# Side-chain replacements in a minibinder against a family 2 glycosyltransferase

Target sequence: MQVQVSVIVAAYNEEHWLRRCLTSLKKQTLAALEVIIVDDGSTDGTAAICDQYCERWPHLFRVIHQRNQGQGPARNAGITAAHGRYLGFVDADDWVEPTMYATLAATAENVFRIFSRVFAGRLRTCLESFQEYSQEG

Starting binder sequence: EEPKLSKEQARRLLEAFKDQLERIEKGEVEGQEYRINISDGFIIPFPISKDPEEAKEKAKLMIEYLENLLNQ

The target was a glycosyltransferase family 2 protein from *Lactiplantibacillus plantarum*, or possibly one domain of it. Its site combined a strand, Y86 to F89, with a helical surface bearing the nonpolar A108, V111, F112, I114, F115, V118 and F119. The target's polar T107, N110, R113, R117 and R122 lay alongside.

The 72-residue binder paired its second strand with the target strand and set its helices against the helical surface. Each trial modified the working design, meaning the best so far. All structures and binding effects described here were predicted by computation, not measured.

## Trial 1: E1Y

The binder's terminal E1, which had no lasting target contact, became tyrosine. Predicted binding was essentially unchanged. The new ring found no partner either, and the replacement was dropped.

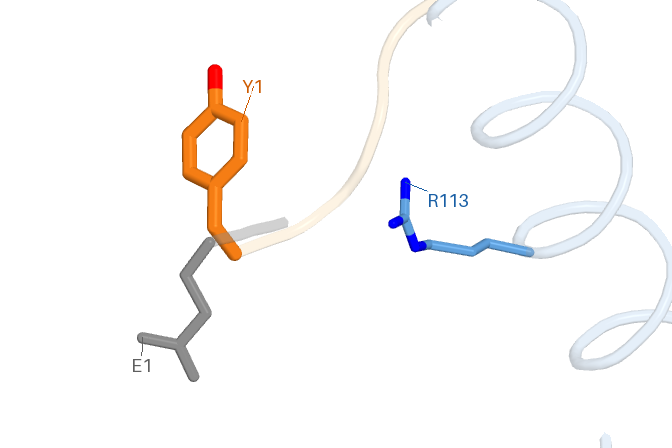
E1Y near target R113, with the old side chain gray, the new one orange and the target blue. Only one of the repeated predictions is pictured each time, with dashes for its possible hydrogen bonds; the description keeps to bonds found in a majority of the models.

## Trial 2: F42K

Lysine replaced the second strand's F42, which had nestled among target V5, Y86, L87, Y101, L104 and A108. The variant was a poorer predicted binder and could not be placed reliably on the target. Burying a charge in this hydrophobic pocket was probably costly, and F42 stayed.

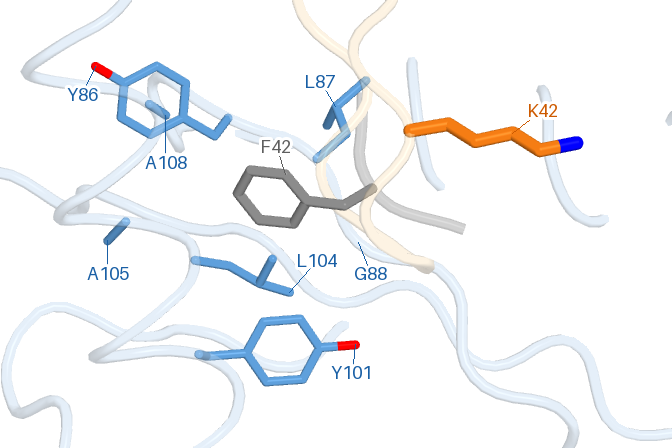
F42K laid onto the earlier pose, among target Y86, L87, Y101, L104 and A108.

## Trial 3: P3E

P3, in the binder's opening loop, rested against target R113, I114 and R117 before becoming glutamate. Predicted binding held about level. E3 made a salt bridge with target R113 and a backbone hydrogen bond to N110, perhaps offsetting the lost packing. Proline was retained.

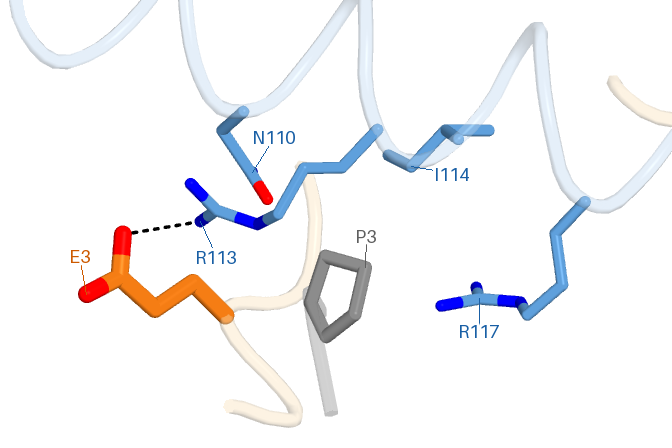
P3E beside target N110, R113, I114 and R117.

## Trial 4: F46Y

The second strand's F46, which lay against target F115, became tyrosine. Predicted binding was far stronger, and this became the working design. Y46 kept target F115 and also reached F119. Tyrosine preserves the ring while adding a hydroxyl, so its extra reach may have suited these neighboring aromatics.

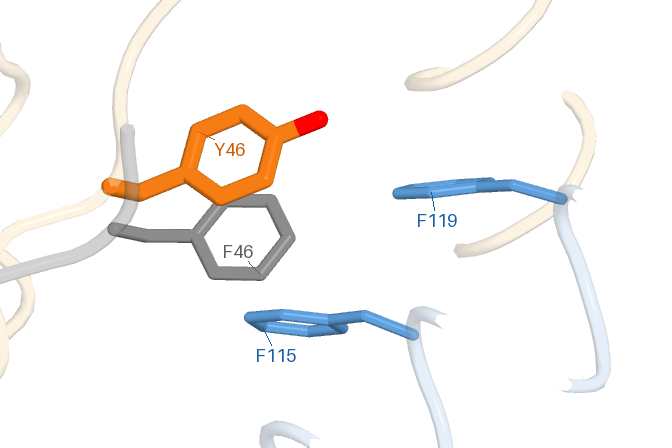
F46Y with target F115 and F119.

## Trial 5: Q9E

Glutamate replaced Q9, a first-helix residue that only grazed target T107. The result was a far poorer predicted binder and was discarded. E9 both hydrogen-bonded to and packed against T107, so the contacts did not explain the loss. Partly shielding a charge from water may have cost more than the bond returned.

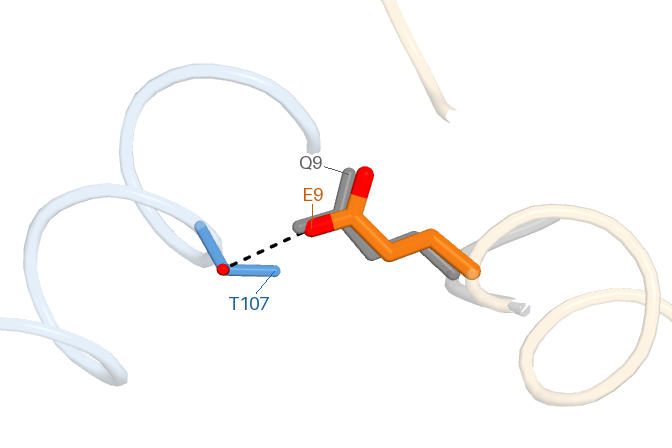
Q9E beside target T107, with the old binder laid onto the new pose.

## Trial 6: Q9E, R35W and I43A

Q9E was combined with R35W and I43A. Binder Q9 and R35 had brushed target T107 and I79, respectively, while I43 had touched F89 and shared a backbone hydrogen bond with L87. Predicted binding was far weaker, and the set was rejected.

E9 again bonded to target T107, W35 met L87, and A43 kept the backbone bond but lost F89. Because Q9E alone had caused a large loss, the other replacements could not be judged here.

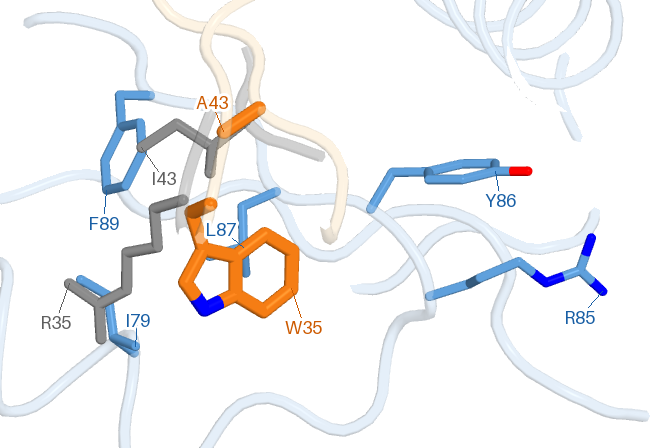
I43A and R35W near target I79, Y86, L87 and F89.

## Trial 7: L61D

In the binder's second helix, L61 leaned on target R122 and was changed to aspartate. This made predicted binding much weaker, so leucine remained. D61 merely skimmed target V118 and L123 and formed no salt bridge with R122. A short, charged side chain probably suited these nonpolar neighbors badly, and aspartate also tends to destabilize helices.

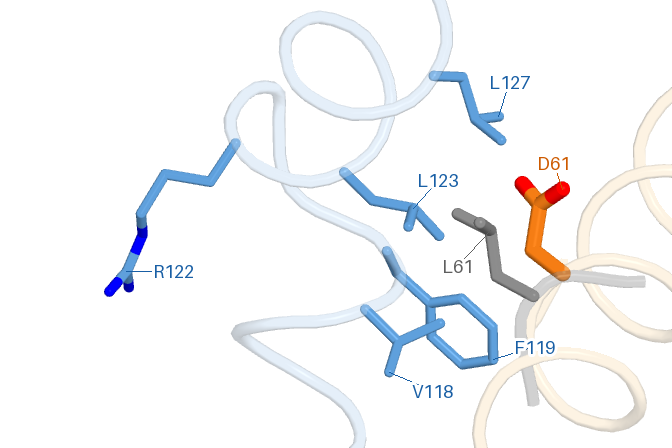
L61D among target V118, F119, R122 and L123.

## Trial 8: F17I, Y46V and E54Y

Binder F17, on target F115, became isoleucine; Y46, on F115 and F119, became valine; and E54, just reaching L123, became tyrosine. The variant was a far poorer predicted binder and was set aside.

I17 and V46 still touched target F115, but V46 missed F119 and Y54 had no stable partner. Losing aromatic packing was a plausible cause, though no replacement was isolated.

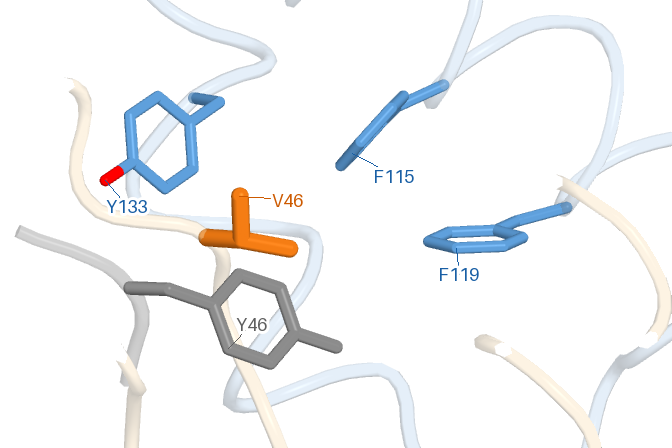
Y46V with target F115, F119 and Y133.

## Trial 9: E1M, Y46I and E57A

Isoleucine now replaced Y46 at target F115 and F119. E1M and E57A altered residues in marginal contact with target R117 and C126, respectively. Predicted binding was far weaker, and the working design stood.

I46 only grazed target V111, while M1 and A57 made no lasting contacts. As with valine, a branched aliphatic side chain seemed a poor substitute for the ring, although the accompanying replacements may have contributed.

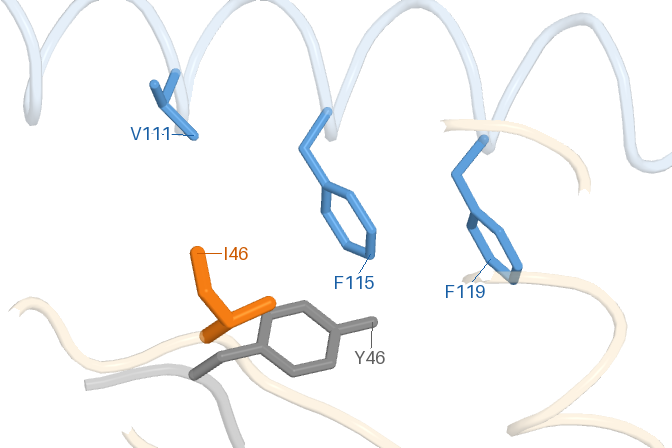
Y46I near target V111, F115 and F119.

## Trial 10: Q32G, R35W and I43A

R35W and I43A returned with Q32G. Binder Q32 had lacked a steady partner, R35 had brushed target I79, and I43 had engaged L87 and F89. The combination was a better predicted binder and became the working design.

W35 lay against target Y86 and L87, A43 preserved the backbone bond to L87, and G32 remained unengaged. Elsewhere, binder E2 gained a salt bridge with target R117, I38 reached A108 and I44 reached F115, while L61 left R122. Broader packing probably helped, but no single replacement could be credited. The contrast with trial 6 again cast suspicion on Q9E.

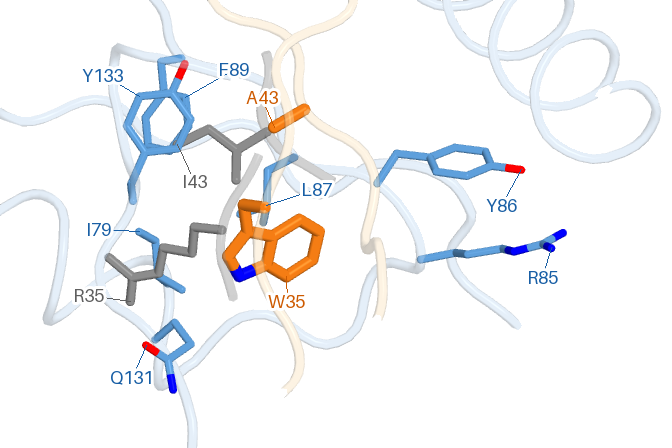
R35W and I43A around target I79, Y86, L87 and F89.

## Trial 11: Q9E, Q20I and A59V

By now Q9 both packed against and hydrogen-bonded to target T107. Q9E was tried with Q20I and A59V, at helical positions without stable target contacts. Predicted binding was weaker, and none was kept.

E9 made the same contacts as glutamine, and I20 and V59 gained none. The charge was again a likely cause, since every variant carrying E9 had lost ground.

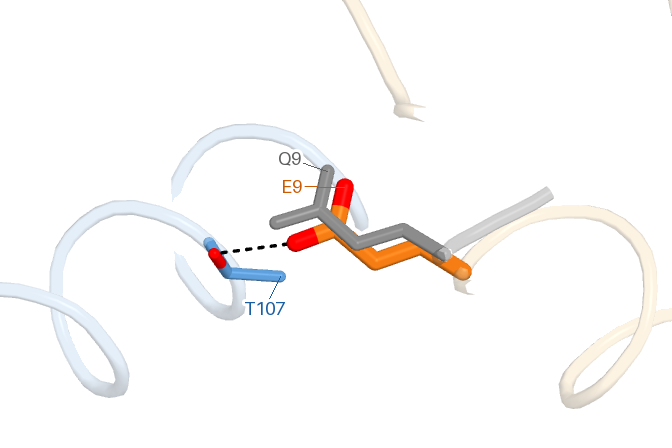
Q9E next to target T107.

## Trial 12: E1K, E33N and I44T

Threonine replaced I44, which had spanned target Y86, A108, V111, F112 and F115. Binder E1, with a backbone hydrogen bond to target R117, became lysine, and the unengaged E33 became asparagine. A far poorer predicted binder resulted and was discarded.

T44 retained only target Y86, K1 made its backbone bond to R113 instead, and N33 stayed free. Threonine was probably too small and polar for this central hydrophobic position.

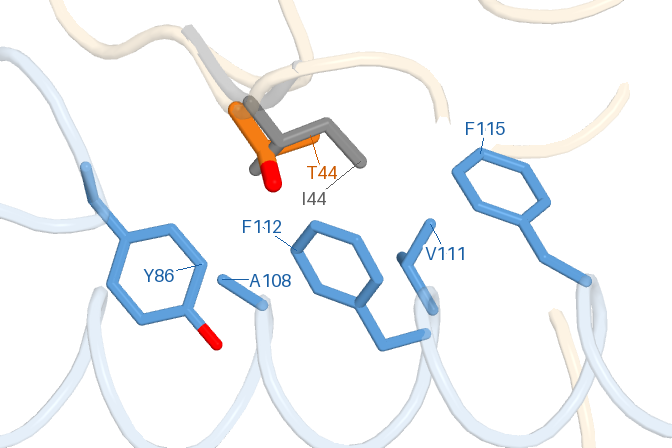
I44T among target Y86, A108, V111, F112 and F115.

## Trial 13: E54D

The second helix's E54, in faint contact with target R122, was shortened to aspartate. Predicted binding became weaker, so glutamate stayed. D54 formed a salt bridge with R122, but binder I38 lost target T107. The new ion pair may have been worth too little to offset that shift or aspartate's lower helix preference.

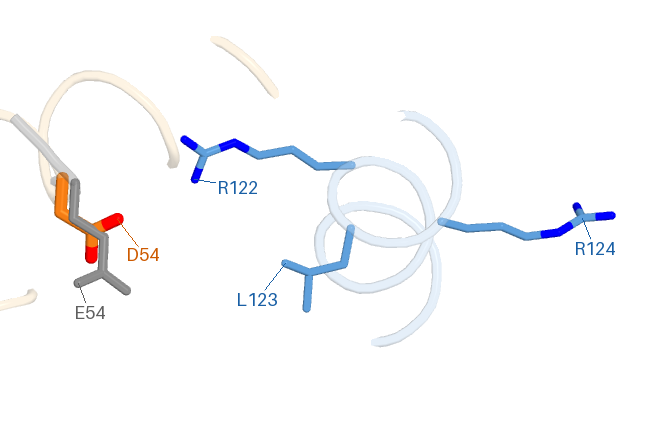
E54D beside target R122, L123 and R124.

## Trial 14: D19E, R23K and P45H

P45, seated on target Y86 and F112, became histidine, while D19E and R23K altered residues without steady target contacts. Predicted binding was much weaker, and the set was dropped.

E19 and K23 remained unengaged. H45 exchanged proline's packing for a backbone hydrogen bond with target R85, and binder I44 lost F112. Proline's rigid ring may have held this strand in a favorable shape.

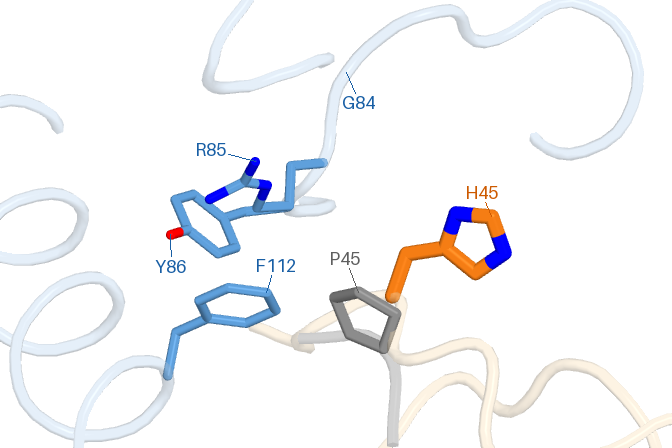
P45H with target G84, R85, Y86 and F112.

## Trial 15: P3A

Alanine replaced P3, which still rested on target R113, I114 and R117. The variant was a comparable predicted binder and was not adopted. A3 only brushed target N110 and I114, and binder K4 lost its backbone bond to N110. Together with P3E, this suggested that proline's packing here contributed little.

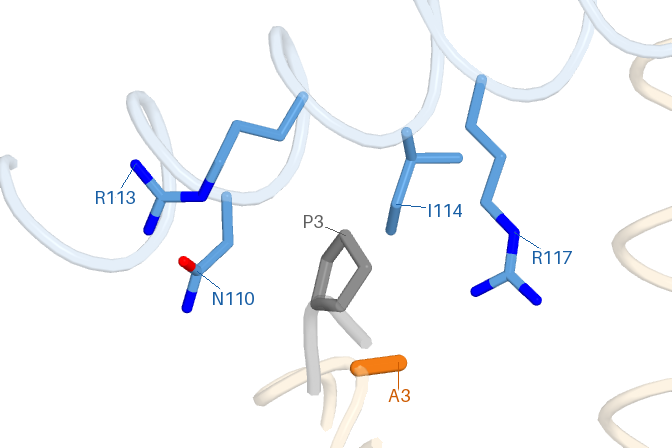
P3A near target N110, R113, I114 and R117.

## Trial 16: F17L, D19E and E33Q

F17, against target F115, became leucine, alongside D19E and E33Q at positions lacking stable target contacts. This was a far poorer predicted binder, leaving the working design unchanged.

None of the new residues held a target contact, and binder I38 lost target T107. Leucine probably lacked the ring's reach, although I17 had kept the F115 contact in trial 8, so shape may also have mattered.

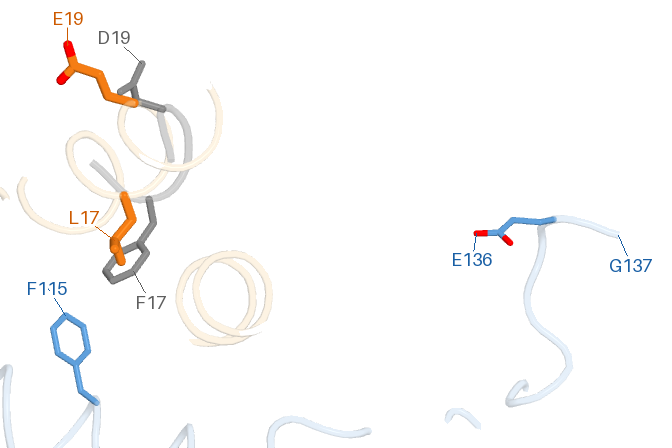
F17L and D19E with target F115, E136 and G137.

## Trial 17: K4R, I44N and Y65W

Asparagine replaced I44 in its hydrophobic seat between the target's strand and helix. Binder K4, backbone-bonded to target N110, became arginine, and Y65, on I114 and V118, became tryptophan. Predicted binding was far weaker, and the variant was rejected.

No dependable bound arrangement emerged, so new contacts could not be read. A polar residue at position 44 was a plausible cause, as in trial 12, but the other replacements could not be excluded.

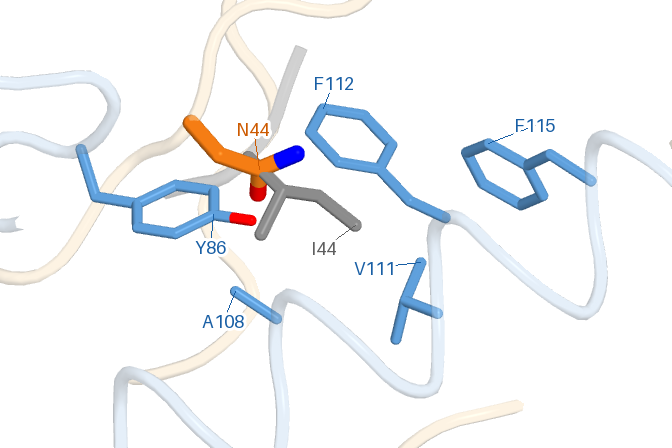
I44N with target Y86, A108, V111, F112 and F115.

## Trial 18: Q20N, Y34S and I38W

The first strand's I38, against target T107 and A108, became tryptophan, while Q20N and Y34S changed residues without lasting target contacts. The result was a much poorer predicted binder and was not kept.

W38 retained only target T107, and N20 and S34 stayed unengaged. Binder K4 lost target N110, and I44 lost F115. The bulky ring may have displaced its neighbors, or removing Y34 may have disturbed the binder's fold.

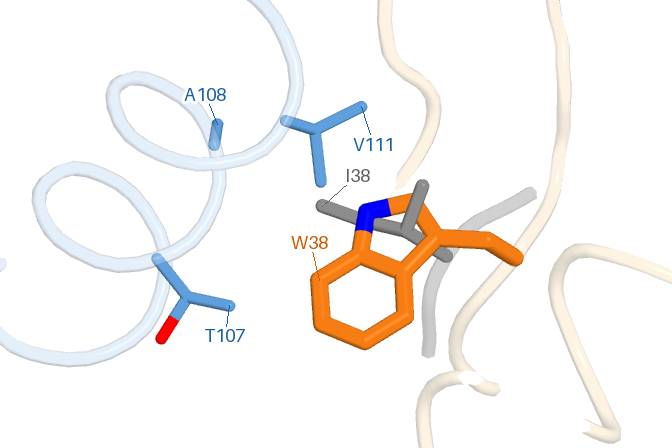
I38W beside target T107, A108 and V111.

## The final design

The best design came from trial 10 and carried Q32G, R35W, I43A and F46Y. It was a far better predicted binder than the start, with a confidently modelled interface.

Final sequence: EEPKLSKEQARRLLEAFKDQLERIEKGEVEGGEYWINISDGFAIPYPISKDPEEAKEKAKLMIEYLENLLNQ

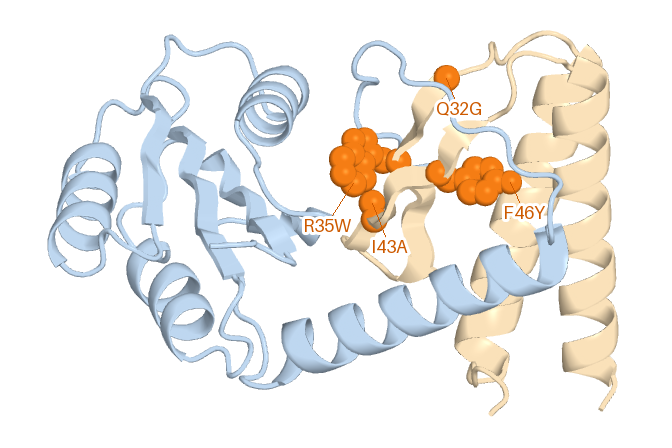
The final complex, with the target pale blue, the binder pale orange and the side chains that differ from the start as orange spheres.

## What this target wants from a binder

The predictions favored a binder strand paired through G41 and position 43 with target F89 and L87, with hydrophobic F42 and I44 anchoring it and P45 alongside. Alanine sufficed at position 43 when accompanied by W35 and G32. Around target F115 and F119, they favored aromatic rings: Y46 had the clearest support, while the case for F17 came from combined replacements. Binder M62 and Y65 extended this surface but were not tested individually.

The predictions also favored neutral Q9, nonpolar L61 and E54 over aspartate, whereas binder positions 1 and 3 tolerated the single replacements tried. They argued against lysine at 42, glutamate at 9 and aspartate at 61 and, less directly, against polar residues at 44, aliphatic residues at 46, histidine at 45 and tryptophan at 38. An added hydrogen bond or salt bridge did not by itself ensure stronger predicted binding.